# Reshaping a nanobody for a TetR family regulator

The target was a TetR family transcriptional regulator from *Paenibacillus aquistagni*.

Target sequence: MPIVSEEYKEKKKRALLQAARRVFIRKGYSLATMQDIIEEAKVSRGALYAYFTSIEHVYVELLRAEDQQDLQFFEQTKTNSSWEQLLQWIDEQRMKLSSREGTLVRANSEFFLAVQDTAGSASSSYILQRYERIIAVLTAFIEAGRSTGEFYPILPTDTIAHSFLSFMDGILLNSSQHGANTIKAQEQVEALIAAMKALLCPVTA

Starting nanobody, numbered sequentially along the chain: EVQLVESGGGLVQAGGSLRLSCVASGIAISKMLLAWYRQPPGNERDWVATILGERAALADSVKGRFTVSRDNAKNTLYLQMNSLEPEDTATYYCWDIWNEIWGQGTLVTVSS

In silico complex, binder last:
């Protein structure tokens, strides 16, 4: 084995996670195996197990990487208003509803149920901790908008964050299960925007 | 090993100022979502401030008196506390929401 840099190791790990992502989108969580990832990534068994101990370990690392992108989106300070930034994020989710690539929505649902069903408290704690992190990001975003006078929330900001996440997740999950046209996903995204406008009372230029 | 260590607490008279530091090790602070909490004697922890990128969210009780900032080069989160009141007496903690790590806390006592 040649001497490898930390940059090379991180690039390899990201490539393995991207291969795993394709497997989980295709097969969901419950049917996916380490062998599926080996075949998808075209690597040896030893190469995969050098980075990951189990399919659960792979999935957790994939979720952390995916969630980090959302954190980075809401951390970016742009010239756009907080309301426009929220609308941009919603629009990116809307575009995923029409994407051919599919999403991790089904695999996420399977993973969360599987972890709860087999759980010691540590596994249930991970799911709750992840939920709390997502809410904390959304709440901080809304509070920043309130602090700058861009938002005038009519409910506690954490309540609004919970409601937003539930609404968006419901659209995504039902679209995955029944098809976006069947559930009127585009119209429901417009309903979500209208609901958030009513809850946040944004100030527009 | 990821660790957060607070410092800068102490005894201060009402109207005074303190700057708290929270030094992170084991991971870059840019990969954290950091918040300040405080625990008054005999009470539960209360949220004080969260930094999200270059934005800050502060509790109503400290707006206009406290500011939060970070220095990525020093891997440090700061809480600048001005116009301190006796009600600000508490143990102050930094918390990495993302990795779910609490610091040990630093005690601030504001005397009248």
């Amino acid at each position: 084995m040649p001497i490898v840099s930390e940059e090379y190791k991180e690039k390899k790990k990201r490539a393995l996670l991207q291969a795993a992502r394709r497997v989980f989108i295709r097969k969901g969580y419950s049917l996916a195996t380490m062998q599926d990832i080996i075949e998808e990534a075209k690597v040896s068994r030893g190469a995969l197990y050098a980075y990951f101990t189990s399919i659960e370990h792979v999935y957790v690392e994939l979720l952390r990487a995916e969630d980090q992108q959302d954190l980075q989106f809401f951390e970016q300070t742009k010239t756009n208003s907080s309301w426009e930034q929220l609308l941009q994020w919603i629009d990116e989710q809307r575009m995923k509803l029409s994407s051919r690539e599919g999403t991790l929505v089904r695999a996420n649902s399977e993973f969360f149920l599987a972890v709860q069903d087999t759980a010691g408290s540590a596994s249930s704690s991970y799911i709750l901790q992840r939920y709390e992190r997502i809410i904390a990001v959304l709440t901080a975003f809304i509070e920043a908008g309130r602090s700058t006078g861009e938002f005038y929330p009519i409910l506690p900001t954490d309540t609004i964050a919970h409601s937003f996440l539930s609404f968006m997740d419901g659209i995504l999950l039902n679209s995955s299960q029944h098809g976006a046209n069947t559930i009127k996903a585009q119209e429901q995204v417009e309903a979500l925007i209208a609901a958030m406008k009513a809850l946040l009372c944004p100030v527009t230029a | 090993e990821v660790q957060l260590v607070e410092s800068g607490g102490g005894l201060v008279q009402a109207g005074g100022s303190l700057r708290l530091s929270c030094v992170a090790s084991g991971i870059a602070i840019s990969k954290m979502l950091l918040a300040w909490y405080r625990q008054p004697p005999g009470n539960e922890r209360d949220w004080v401030a969260t930094i999200l990128g270059e934005r800050a969210a502060l509790a109503d009780s400290v707006k206009g008196r406290f500011t939060v900032s970070r220095d990525n080069a020093k891997n440090t989160l700061y809480l600048q506390m001005n116009s301190l009141e006796p009600e600000d007496t508490a143990t102050y903690y930094c918390w990495d929401i993302w990795n779910e790590i609490w610091g040990q806390g630093t005690l601030v006592t504001v005397s009248s």

All structures and binding effects here are computed estimates that only experiments could confirm.

## The binder's three CDR loops

Judged against the parent sequence, L33P, A56I and I97R together conferred diminished predicted binding. They put a rigid proline in CDR1, more bulk in CDR2 and a charge in CDR3. Neither version had a reliably modelled position on the target, so contacts could not explain the drop.

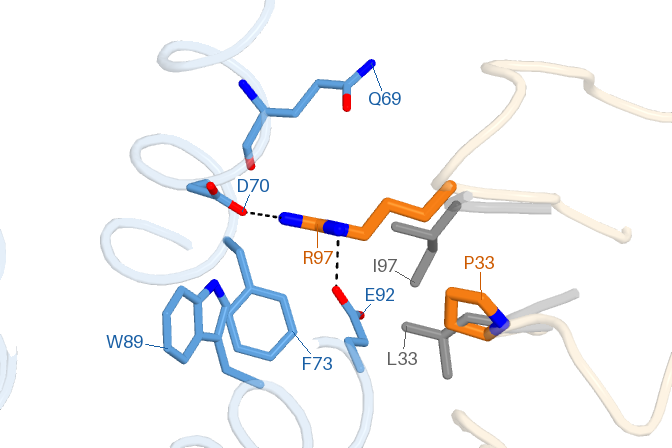
I97R and L33P with target Gln69, Asp70, Phe73, Trp89 and Glu92, the old binder laid onto the new pose (old side chains gray, new ones orange, target residues blue). The close-ups each come from a single predicted structure, whose polar contacts are dashed; the text follows the consensus of the predictions, so the two can differ.

E100P likely made the nanobody a looser binder. Proline removed a negative charge and restricted the CDR3 backbone, but the binder's placement remained uncertain.

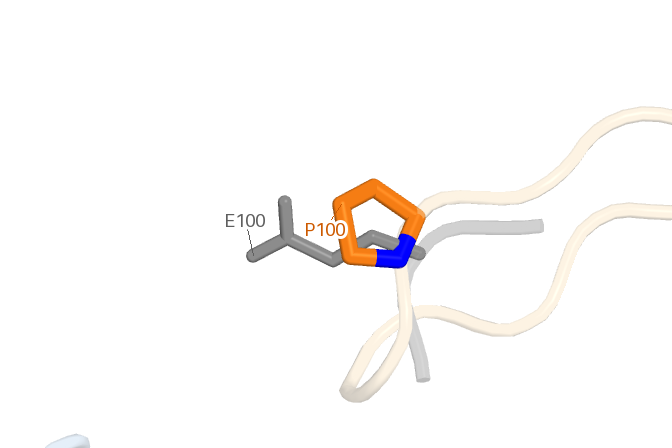
E100P, with the old binder laid onto the new pose and no target residue close enough to draw.

For I97L, predicted affinity went down. This CDR3 change only moved a branch in a hydrophobic side chain, and no dependable interface emerged to show why it mattered.

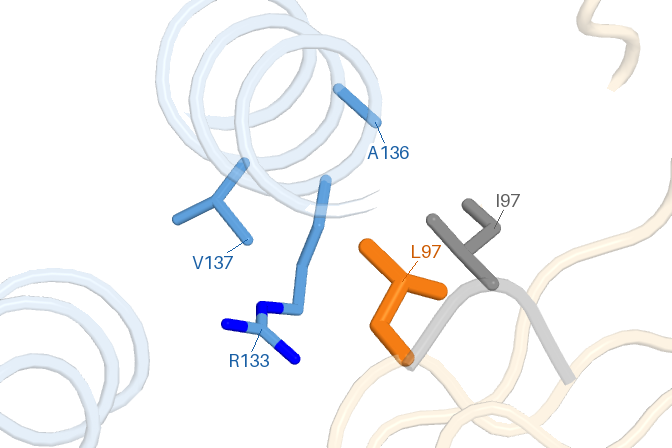
I97L with target Arg133, Ala136 and Val137.

With L52N, W98M and E100N, the complex was expected to form less readily. CDR2 gained a polar group, while CDR3 lost an aromatic ring and a charge. The binding mode stayed unresolved, and no single change could be blamed.

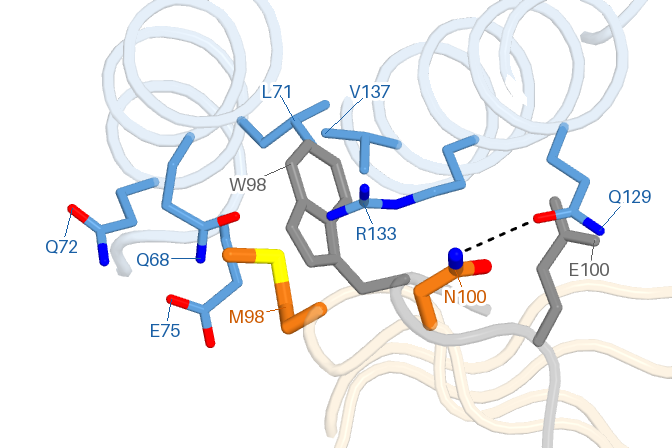
W98M and E100N with target residues including Gln68, Leu71, Gln129 and Arg133.

Against the parent sequence, K31R, L33A and L52F reduced predicted binding. This design kept a positive charge and trimmed a side chain in CDR1, and added a ring to CDR2, again without a trustworthy pose.

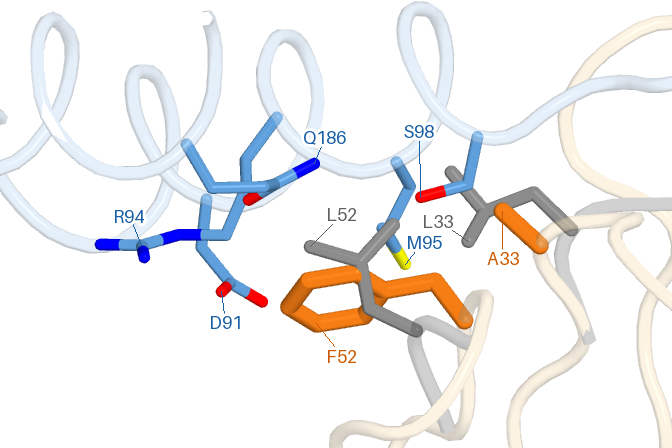
L52F and L33A with target Asp91, Arg94, Met95, Ser98 and Gln186, the old binder laid onto the new pose.

L52F, G53Y and A56L likely loosened binding. All three enlarged CDR2 side chains, but the extra hydrophobic surface found no definite place on the target. The starting nanobody remained the parent sequence.

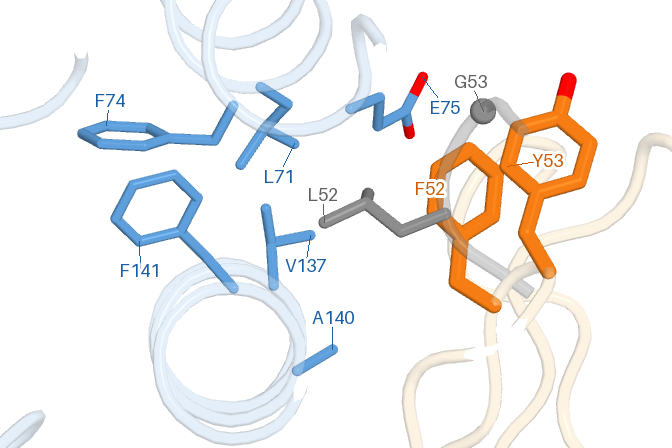
L52F and G53Y with target residues including Phe74, Glu75, Ala140 and Phe141.

## CDR2 and CDR3 near the target's Thr77 and Arg133

With E54G, predicted affinity rose sharply, and this design became the parent sequence. The binder now had a well-defined pose, although its Gly54 made no consistent target contact. Glycine may have let CDR2 turn more easily, or removing the glutamate may have relieved repulsion from acidic target residues such as Glu75.

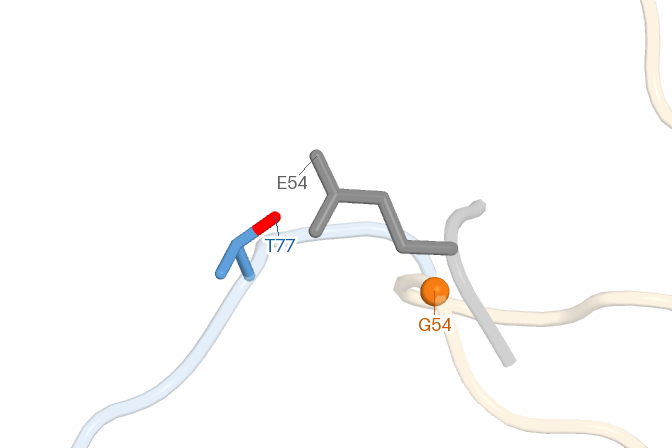
E54G with target Thr77.

After G53D, L58I and I97L, the complex was expected to form far less readily. In the parent sequence, the binder's Gly53 had grazed target residues Phe74 through Thr77, Leu58 had brushed Glu143 and Ser147, and Ile97 had rested against Arg133. The pose now became uncertain. An aspartate beside the target's Glu75 could have been repelled, though the other changes may have contributed.

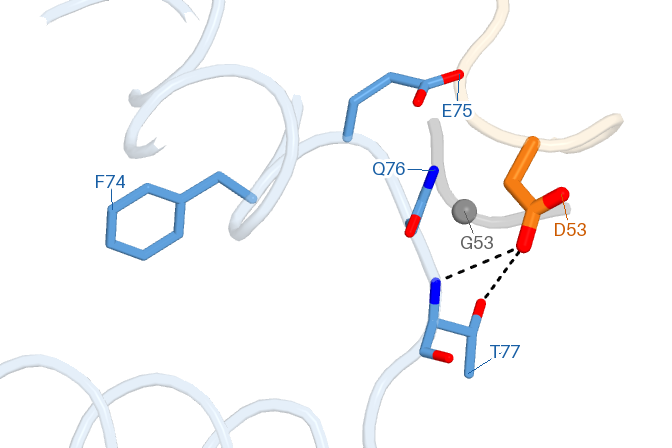
G53D with target Phe74, Glu75, Gln76 and Thr77.

Judged against the parent sequence, E100N conferred improved predicted binding and was carried forward. The binder's Glu100 had formed a salt bridge with the target's Arg133, whereas Asn100 had no lasting contact. Elsewhere, binder Leu33 gained packing against target Ala140. Exposed salt bridges often contribute little because water competes for both charges, and giving this one up may have let the binder settle better.

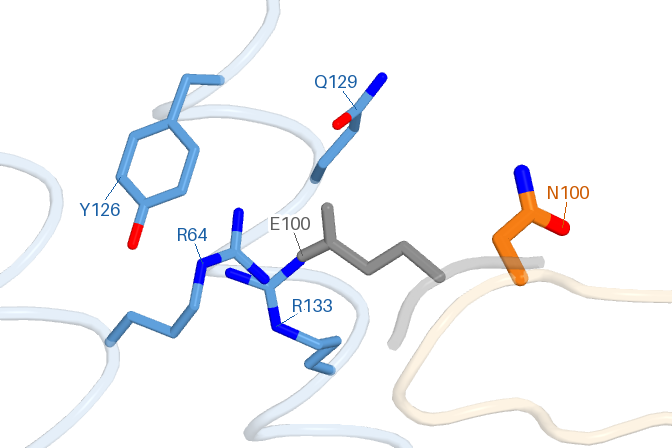
E100N with target Arg64, Tyr126, Gln129 and Arg133.

## The helical face around the target's Leu71 and Val137

L33I likely made the nanobody a much looser binder. Its Leu33 had lain against the target's Ala136, Val137 and Ala140, while isoleucine reached Leu71 and Val137. Binder Thr50 picked up target Ala140, and binder Arg55 reached Ala144 and the Thr79 backbone. However, the binder's Ser30 and Leu58 lost backbone hydrogen bonds to Gln72 and Ser147, and its Trp98 left Arg133. Branching closer to the backbone apparently shifted the fit in a way these neighbors tolerated poorly.

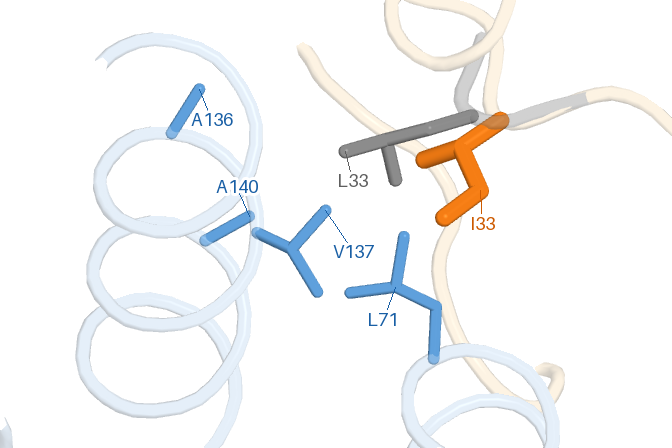
L33I with target Leu71, Ala136, Val137 and Ala140.

For G53F, A57K and W98N, predicted affinity fell steeply. The binder's Gly53 had made a backbone hydrogen bond to target Glu75, and its Ala57 had sat against Glu143. Its Trp98 had covered Asp67, Gln68, Leu71, Arg133 and Val137, also hydrogen bonding to Gln68. No reliable pose survived. Crowding in CDR2 and lost hydrophobic coverage in CDR3 were both plausible causes.

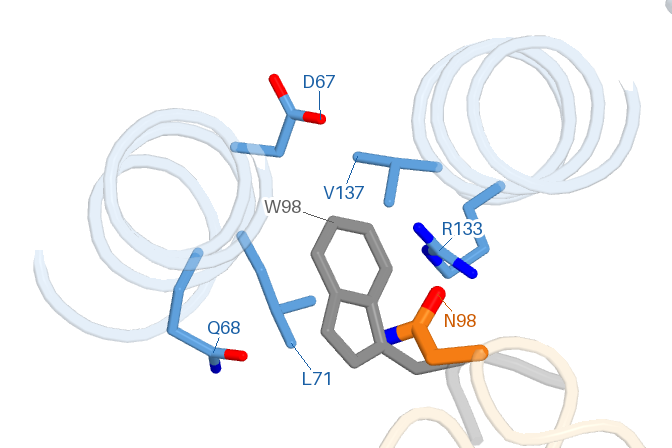
W98N with target Asp67, Gln68, Leu71, Arg133 and Val137, the variant laid onto the earlier design's pose.

With S30H, L58Q and W98Y, the complex was expected to form less readily. The binder's His30 and Gln58 lost the backbone hydrogen bonds to target Gln72 and Ser147, although its Ala56 took over the latter. Tyr98 traded the tryptophan's broad footprint for packing against the target's Leu71 and Gln72, a hydrogen bond to Glu75 and a backbone bond to Arg133.

Binder Arg55 gained target Ala144, but binder Leu33 lost all its packing and Asp60 approached the target's like-charged Glu143. The new contacts apparently did not cover those costs.

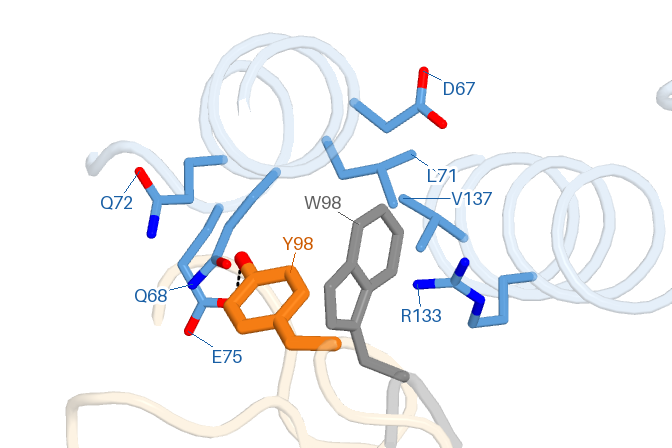
W98Y with target residues including Gln68, Leu71, Gln72, Glu75 and Arg133.

Against the parent sequence, L33I, G53N and W98I together improved predicted binding, and all three were kept. The binder's Ile33 met target Glu75 and Val137, giving up Ala136 and Ala140. Asn53 retained the backbone hydrogen bond to Glu75, nestled against that residue and added a hydrogen bond to the target's Thr77 backbone. Ile98 covered less than tryptophan had, touching Gln68, Leu71 and Gln72 while its backbone bonded to Arg133.

Binder Thr50 gained target Ala140, and binder Arg55 gained Ala144 and Thr148, while Ser30 and Leu58 lost their backbone hydrogen bonds. Since L33I alone had fared badly, its effect seemed to depend on its partners, perhaps because a smaller residue 98 left room for the shifted fit.

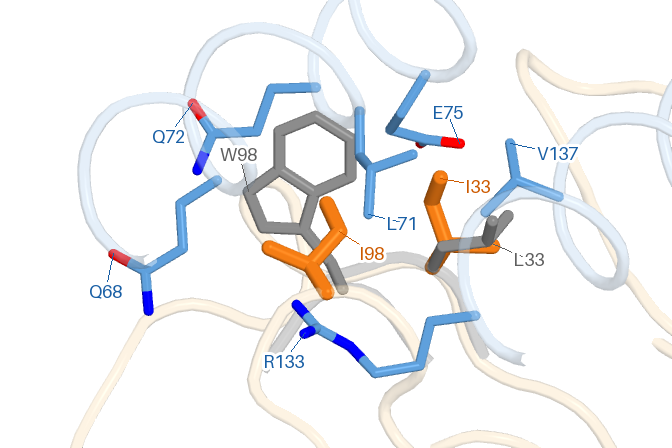
W98I and L33I with target residues including Leu71, Glu75, Arg133 and Val137, the old binder laid onto the new pose.

I33G likely loosened binding greatly. It removed the CDR1 side chain that had touched the target's Glu75 and Val137, and the pose lost its definition. Glycine probably left a gap at the interface and made the backbone more flexible.

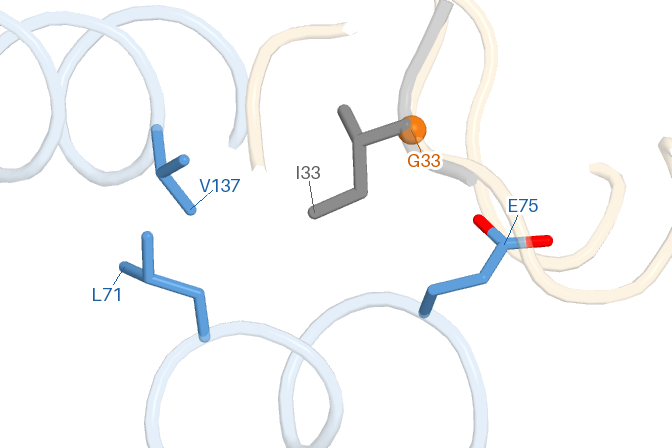
I33G with target Leu71, Glu75 and Val137, the variant laid onto the earlier design's pose.

## CDR2 beside the target's Glu143

With A57T, predicted affinity dropped sharply. Like alanine, the threonine lay against the target's Glu143 and Ala144, but the binder's framework Trp47 lost contact with Glu143. Binder Asn53 also lost its packing against target Glu75 and its hydrogen bond to the Thr77 backbone. The larger, branched side chain may have pushed CDR2 out of position.

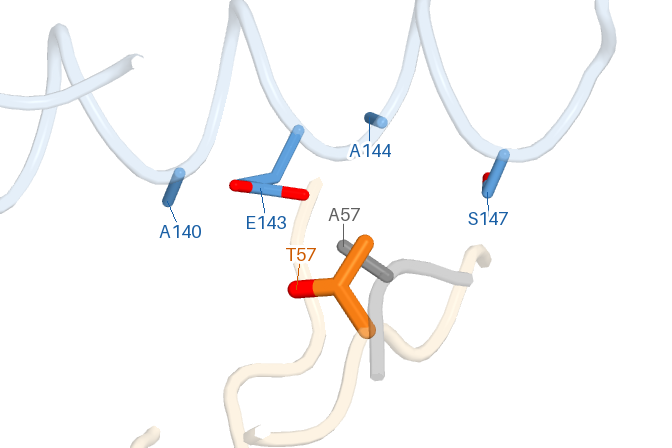
A57T with target Ala140, Glu143, Ala144 and Ser147.

## What this target wants

The best design carried L33I, G53N, E54G, W98I and E100N, and was predicted to bind far better than the starting nanobody.

Final sequence: EVQLVESGGGLVQAGGSLRLSCVASGIAISKMILAWYRQPPGNERDWVATILNGRAALADSVKGRFTVSRDNAKNTLYLQMNSLEPEDTATYYCWDIINNIWGQGTLVTVSS

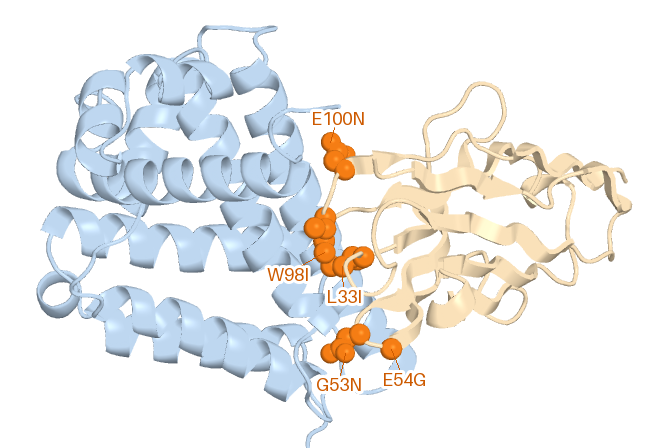
The final complex, with the target pale blue, the binder pale orange and side chains that differ from the start as orange spheres.

The predictions favor hydrophobic coverage of the target's helical face. Binder Ile33 and Ile97 met target Val137, Ile98 met Leu71, Trp95 lay against Arg133 and Ala136, and Leu52 reached Phe74, Ala140 and Phe141. In CDR2, they favor glycine at 54 and a small alanine at 57.

Around that core, the modelled interface used neutral polar side chains: binder Asn53 bonded to the target's Thr77 backbone, Asn99 to Gln68 and, in this final pose, Asn100 to Gln129. Binder Arg55, Asp60 and Arg70 formed salt bridges with target Glu150, Arg146 and Glu75, respectively, though none was tested by a change.

The predictions argue against glutamate at binder positions 54 and 100, proline at 100, leucine at 97, glycine at 33 and extra bulk at 57. Acidic or aromatic residues at 53 are also suspect, though they were tried only in combinations. Positions 33, 53 and 98 are best chosen together, since the same isoleucine at 33 lowered predicted binding alone yet belonged to the best design.